# Reshaping a minibinder against a DUF3888 protein

The starting design is a 69-residue helical minibinder that lies against loops of a DUF3888 domain-containing protein from Paenibacillaceae. All structures and binding effects here are computed rather than measured.

Target sequence: MIYSKWAYGTVFVCTLLFAPQVSAATADLPCQRAILTLLAPEIQAQVGNYYKDKLTETPTFAPFLGGNRLEIESFSSHLDVVVTVIPYVGPHLSVGKDRMTFRIDNTGKVIAESYAHIEDINLPPNWKHIRK

Starting design: SEEFERALEAQRELMRYLFEKYNVTEEEFEQMYGNYLEMFKESGLYTPEQLEQFEEMFIEEFEEYQRRQ

The two are predicted to dock like this:
């Protein structure tokens, strides 16, 4: 019962365990996790808005797990933050791949600028009915 | 390491919970298993040996769940 609230947020302790394979990528991980976590309400709002007329359940994403992509471009007046996520339902059954852009200005205001649905991901038979 | 062992145990508990909550079928397990392993691999946090331990744990827990059905 309590774990239904934890399905999105199983806490990983982030540990550098193999230097030759991932040292540069691991150096970015705490920053990526922090940015995704801070943006999570805005990301979830955009995902929910896109899927509200497509699925009977609202999918979520996993800011604490891998599988998200984060790209940032810096300008003098703002940041453009591009987030790619794979939203899921139930016991982590992916529904699609989606990309969104946020503008963050120098006061910290976040504006959702775009949303692109990249692809659908097929659901297993017992879950096909959630597609409208 | 101690942090890895805690992560492994946390994932074991999550799998047990999800299998029971959703009455996970074998086809659903195959999707969720692939999704979790790919995300762990993409995180860059784990050695190939550690990824194998996650894989073994997921399979062991699903087989145990199936036996209890």

Binder residues L18 and Y22 of helix 1, V24 of the following loop and M32 of helix 2 gather around target P91. Early in helix 2, E27, E28 and Q31 face the target's N122–W127 loop. Further along, N35 hydrogen-bonds to target H92 and S94, Y36 and M39 lie against target L65 and H92, and E42 reaches the backbone of target G67.

Each variant is made from and compared with the best design so far, called the template. All mutations are in the binder.

## 1. Y17P/E42L

What follows from proline at 17 in helix 1 and leucine at 42 in helix 2?

Y17P/E42L greatly underperforms in silico and is dropped. No reliable complex is modelled. Y17 has no persistent target contact, but proline may disrupt its helix, while leucine cannot reproduce E42's hydrogen bond to the target G67 backbone. Either could be responsible.

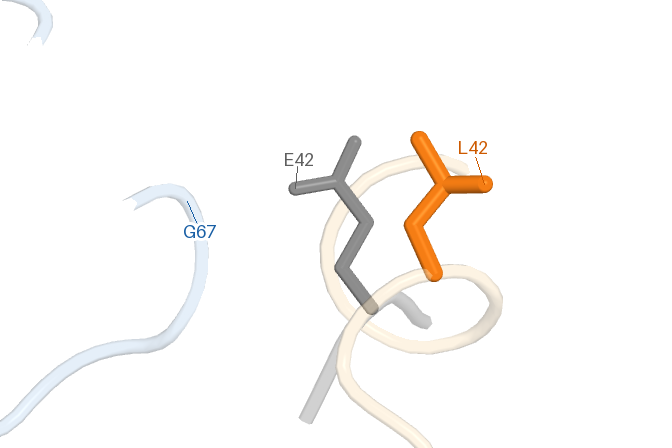
E42L is overlaid on the earlier pose near target G67, with the old side chain gray, the new one orange and the target blue. The close-ups each come from a single predicted structure, whose polar contacts are dashed; a bond that most other predictions lack is treated as absent in the text.

## 2. T25D/E28D

How does the binder fare with aspartates at loop position 25 and helix 2 position 28?

Predicted binding is stronger, and T25D/E28D becomes the template. The binder shifts, and D25 hydrogen-bonds to target N126, which T25 only grazes. The shorter D28 gives up E28's hydrogen bond to target W127 and its close packing against L93, P124 and W127. A carboxylate suits the N126 amide, but neither mutation can be credited alone.

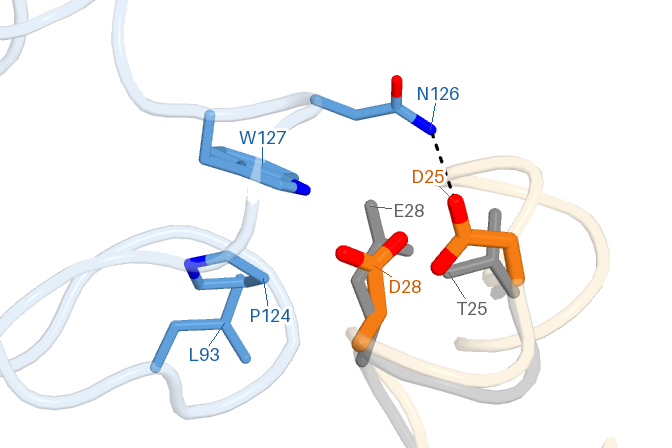
T25D and E28D are shown with target L93, P124, N126 and W127.

## 3. F58M

Does exchanging a ring for a flexible chain in helix 3 matter?

F58M leaves predicted affinity about the same and is not kept. Neither residue makes lasting contact with the target, which probably explains the tolerance.

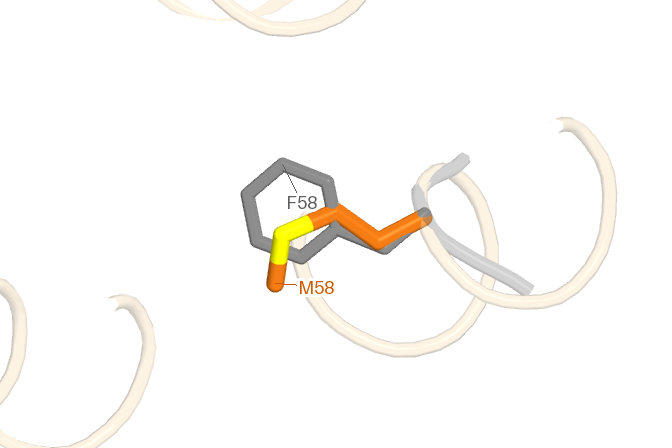
F58M is shown with no target residue near enough to draw.

## 4. D25M/D28I/E42D

What if both new aspartates become hydrophobic and the acid at 42 is shortened?

D25M/D28I/E42D is predicted to destabilize the complex severely, so the template stands. The variant cannot be placed with confidence. Methionine lacks the carboxylate that bonds to target N126, isoleucine puts a branched chain near target L93 and P124, and aspartate may fall short of target G67. Their separate effects are unknown.

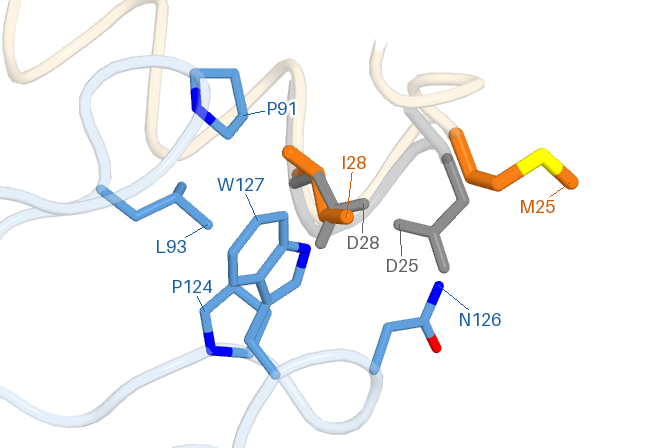
D25M and D28I appear with target P91, L93, P124, N126 and W127.

## 5. D25K/D28A/M39S

What comes of reversing the charge at 25 and shrinking two helix 2 side chains?

D25K/D28A/M39S performs about like the template in silico and is not adopted. In a shifted pose, K25 only brushes target N126, and S39 retains target L65 but loses G66 and H92. A28 settles against target L93 and P124, possibly compensating. In this combination, the hydrogen bond from position 25 appears dispensable.

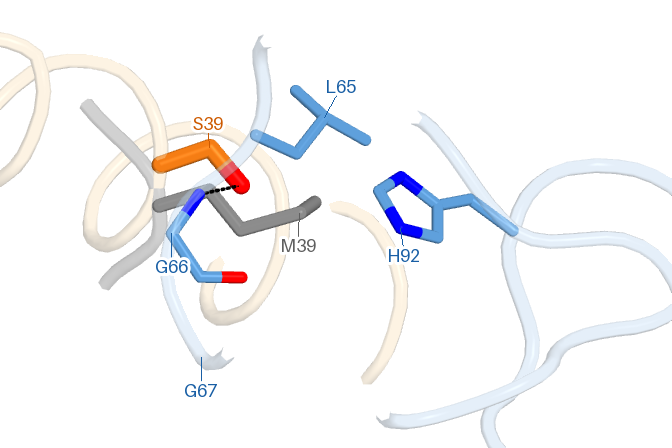
M39S is shown beside target L65, G66, G67 and H92.

## 6. L18W/Q31M/M39Q

How does a larger residue in helix 1 combine with swapping glutamine and methionine in helix 2?

L18W/Q31M/M39Q is computed to be roughly neutral, leaving the template in place. W18 reaches target H92 as well as P91. Q39 adds hydrogen bonds to target G66 and H92, and binder Y36 gains contact with target L65. However, M31 loses glutamine's bond to the target N122 backbone, and binder N35 loses its bond to the H92 backbone. Gains and losses may cancel.

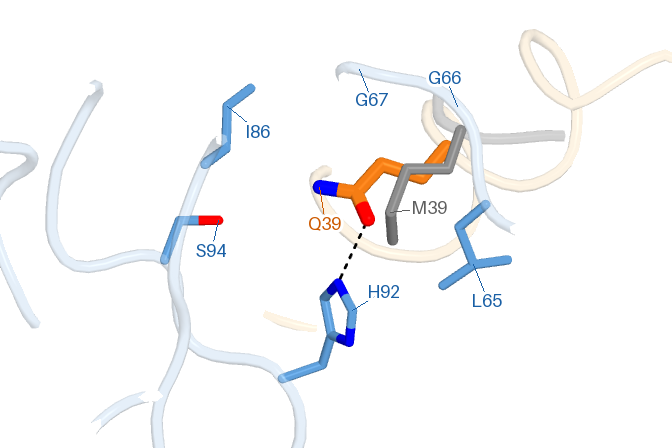
M39Q appears among target L65, G66, G67, I86, H92 and S94.

## 7. E42P

What does proline do at position 42 of helix 2?

Predicted affinity decreases sharply, and E42P is discarded. No dependable binding arrangement emerges. E42 rests against target G66 and hydrogen-bonds to the G67 backbone. Proline removes the carboxylate and may also distort the helix, so the loss need not reflect the bond alone.

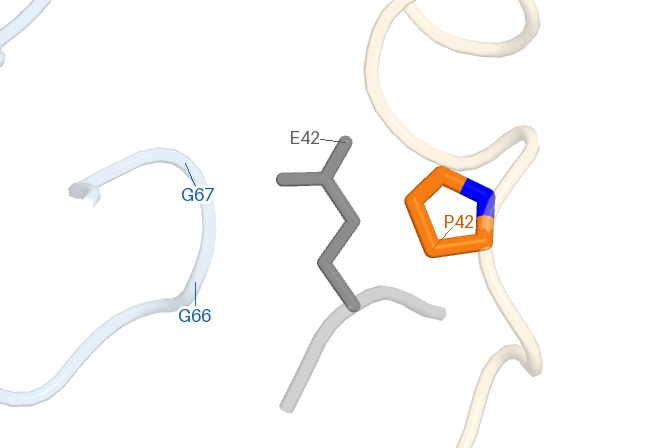
E42P is overlaid on the earlier pose beside target G66 and G67.

## 8. Y36E

How does an acid compare with the aromatic ring at 36 in helix 2?

Predicted binding is essentially unchanged, and Y36E is not retained. Glutamate keeps tyrosine's contact with target H92 and adds a hydrogen bond to it. The binder also moves, and its L18 loses target P91, which may offset the new bond.

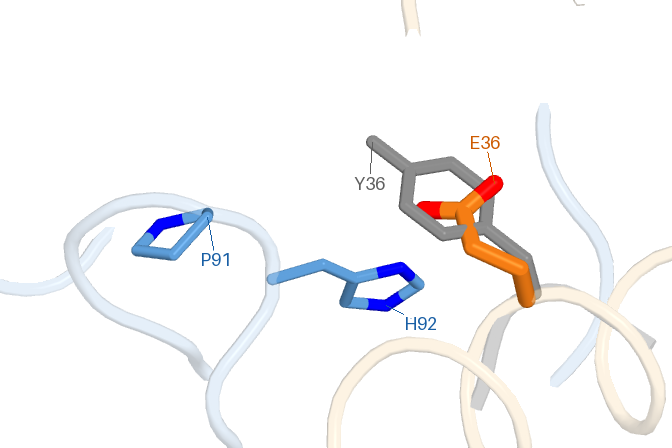
Y36E is shown with target P91 and H92.

## 9. N35M/S43M

What happens when two small polar residues of helix 2 become methionines?

N35M/S43M is computed to be highly unfavorable and is set aside. Its placement on the target is uncertain. Methionine cannot replace the N35 amide's hydrogen bonds to target S94 and the H92 backbone, a plausible cause. Extra bulk at 43, where serine skims target L29 and G66, could also contribute.

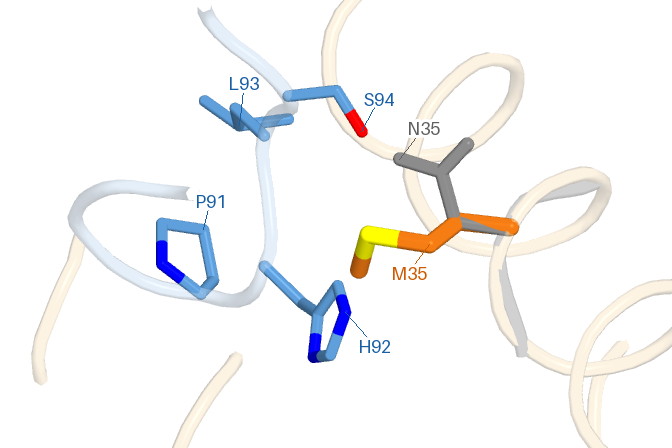
N35M is overlaid on the earlier pose near target P91, H92, L93 and S94.

## 10. Y22A

What is the effect of trimming Y22 in helix 1 to a methyl group?

Predicted binding is far weaker with Y22A, so tyrosine stays. No convincing complex is found. The tyrosine ring spans target G90, P91 and W127, joining two loops with a broad surface well suited to proline and tryptophan. Alanine is presumably too small to do this.

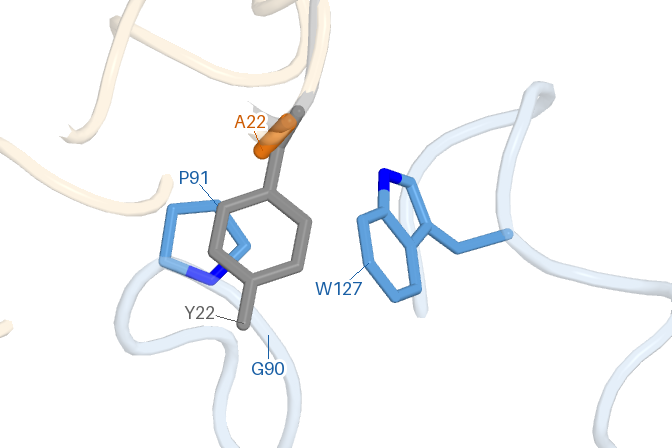
Y22A is overlaid on the earlier pose with target G90, P91 and W127.

## 11. E27D/M39Y

How does helix 2 respond to a shorter acid at 27 and a ring at 39?

E27D/M39Y roughly matches the template in silico and is not carried forward. D27 preserves the contact with target P125. Y39 covers target L65, G66 and H92 as methionine does and adds G67, but the wider coverage brings no evident net benefit.

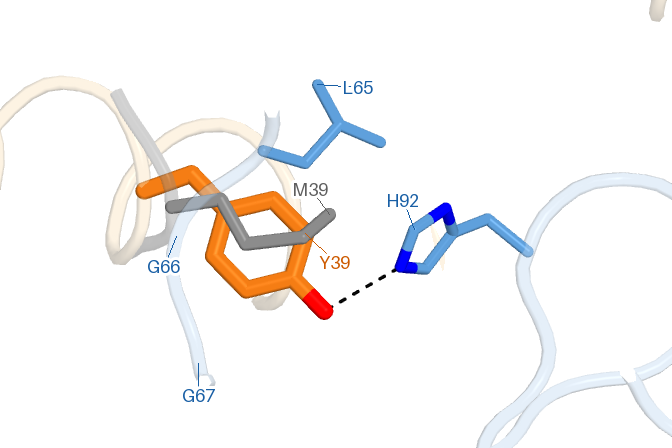
M39Y appears beside target L65, G66, G67 and H92.

## 12. M39E

What if position 39 carries a negative charge?

Predicted affinity increases greatly, and M39E joins the template. Glutamate keeps methionine's contacts with target L65, G66 and H92, while adding a hydrogen bond to H92 and a backbone-to-backbone bond with G66. Its methylene groups can pack while its carboxylate partners histidine. Q39 makes the same contacts in variant 6 without a net gain, so either the charge matters or the accompanying mutations there mask a benefit.

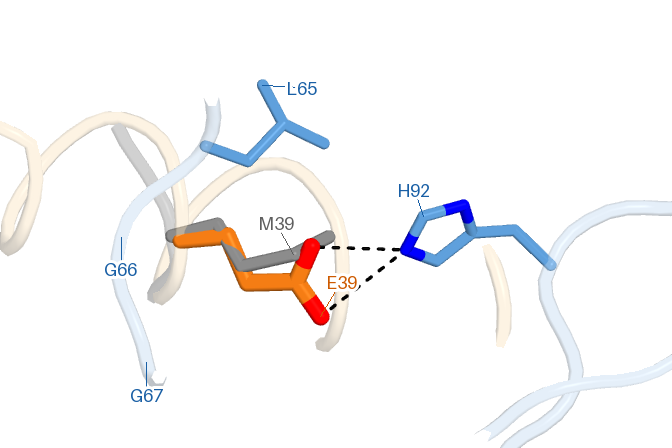
M39E is shown with target L65, G66, G67 and H92.

## 13. Q11Y/V24L/E55K

What results from a ring in helix 1, a longer loop side chain and a charge reversal in helix 3?

Q11Y/V24L/E55K outperforms the template in silico and replaces it. Y11 lightly touches target F64 and L65, where Q11 has no steady contact. L24 meets target P91 as valine does, and position 55 stays off the interface. Elsewhere, binder D28 gains a hydrogen bond to target W127, and binder Y36 and S43 close against target L65 as E39 leaves it. These adjustments may explain the gain, which cannot be assigned to one mutation.

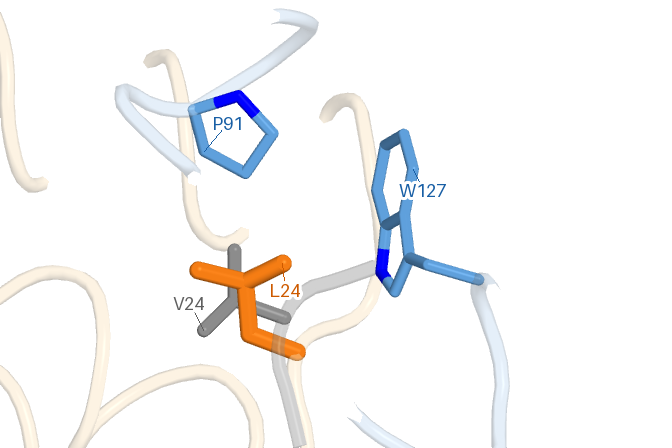
V24L is shown near target P91 and W127.

## 14. Y36M/E39Q

How do methionine at 36 and a neutral amide at 39 fare together?

Y36M/E39Q makes predicted binding much weaker and is rejected. M36 keeps target H92 but loses L65, while Q39 retains glutamate's hydrogen bonds and picks up L65. The contacts hardly explain so large a drop. Loss of the charge would fit variants 6 and 12, though the missing ring may also count.

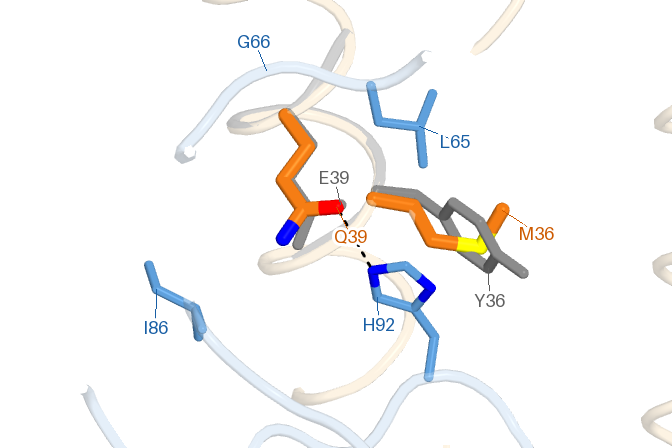
Y36M and E39Q appear with target L65, G66, I86 and H92.

## 15. Y22T/S43M

What happens with a smaller residue at 22 and a larger one at 43?

Y22T/S43M underperforms by a wide margin in silico, and the template holds. T22 still meets target P91 and W127 but misses G90. M43 contacts target L65 as serine does, and binder E39 regains L65. Given Y22A, the lost ring is the likelier cause, although S43M also appears in the unfavorable variant 9.

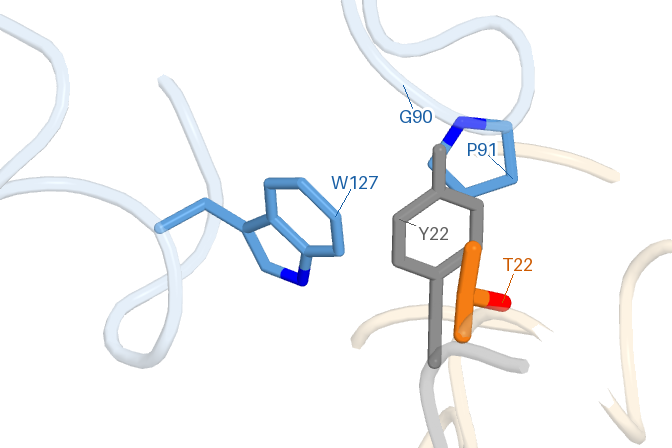
Y22T is shown against target G90, P91 and W127.

## 16. L18W/Q31Y/N35S

What do aromatics at 18 and 31 do alongside serine at 35?

Predicted affinity decreases, so L18W/Q31Y/N35S is left behind. W18 keeps target P91, and Y31 extends from target P124 to N122 and L123. S35 bonds to target S94 but no longer to the H92 backbone, perhaps the costly change. Binder D28 also switches its hydrogen bond from target W127 to N126, and binder S43 loses target L65, so the cause remains uncertain.

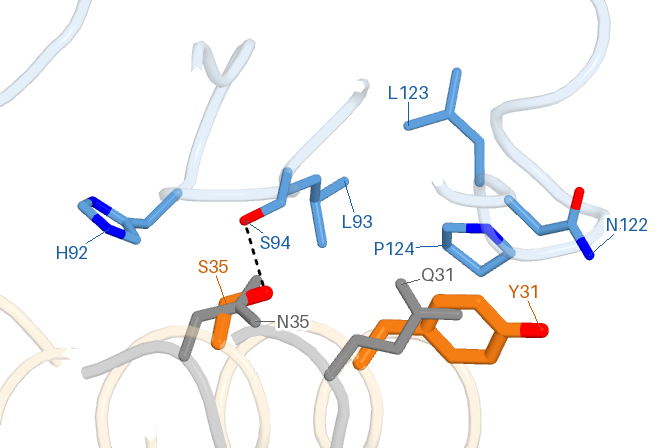
Q31Y and N35S appear with target H92, L93, S94, N122, L123 and P124.

## 17. Y36R/E39Y/F40L

How does helix 2 fare with arginine at 36, tyrosine at 39 and leucine at 40?

Y36R/E39Y/F40L is predicted to destabilize the complex strongly and is not kept. Y39 contacts target L65 but forfeits the hydrogen bonds to G66 and H92. Binder positions 36, 40 and 43 all lose L65, and E42 no longer rests on G66, although R36 and N35 contact H92. Lost packing, lost bonds and a more positive charge near histidine may all contribute.

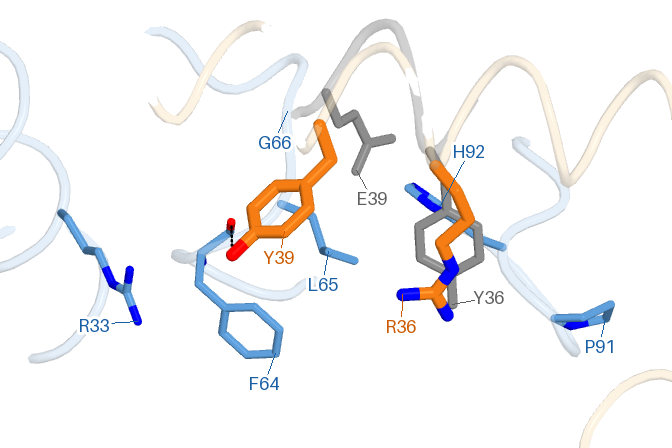
Y36R and E39Y are shown with target R33, F64, L65, G66, P91 and H92.

## 18. D25V/N35V

What is the effect of valines at loop position 25 and helix 2 position 35?

D25V/N35V is computed to be unfavorable, and the template remains. V25 merely grazes target N126. V35 lies against target H92 but cannot make asparagine's bonds to H92 and S94. Binder Y36 gains a hydrogen bond to H92, apparently too little to make up for the lost polar contacts.

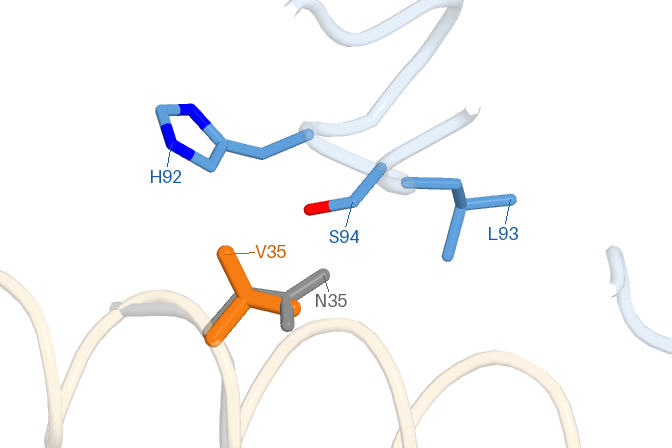
N35V appears beside target H92, L93 and S94.

## The resulting design and the target's preferences

The best design is variant 13, carrying Q11Y/V24L/T25D/E28D/M39E/E55K. It far outperforms the starting design in silico, and its interface is modelled with confidence.

Final design: SEEFERALEAYRELMRYLFEKYNLDEEDFEQMYGNYLEEFKESGLYTPEQLEQFKEMFIEEFEEYQRRQ

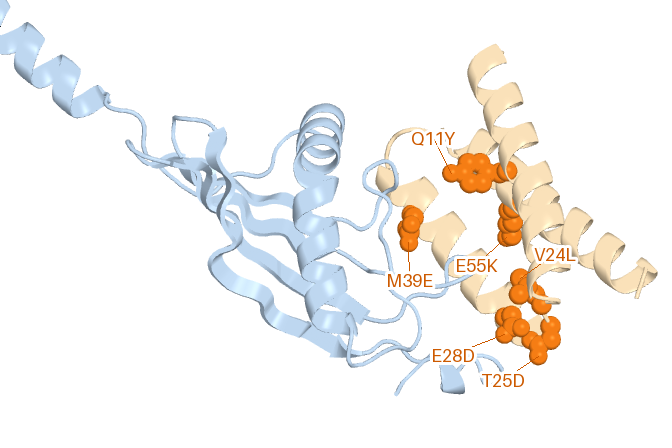
The final complex shows the target in pale blue and the binder in pale orange, with side chains that differ from the start as orange spheres.

The predictions favor a binder that surrounds target P91 with nonpolar surface and offers hydrogen bonds to the nearby loops. Position 22 appears to need a large ring such as tyrosine, supported by hydrophobic residues at 18, 24 and 32. Glutamate at 39, facing target G66 and H92, gives the clearest gain from a single mutation. Asparagine at 35 and glutamate at 42 also seem worth keeping, though that evidence comes from combined mutations or from proline.

Aspartates at 25 and 28 suit target N126 and W127 but can be replaced in some combinations. Binder Y36, F40 and S43 cover target L65, although an earlier template tolerates glutamate at 36. The predictions argue against shrinking Y22, putting proline in the interface helices, or removing the polar groups at 35, 39 and 42, and variants with extra bulk at 18 or 31 show no net advantage.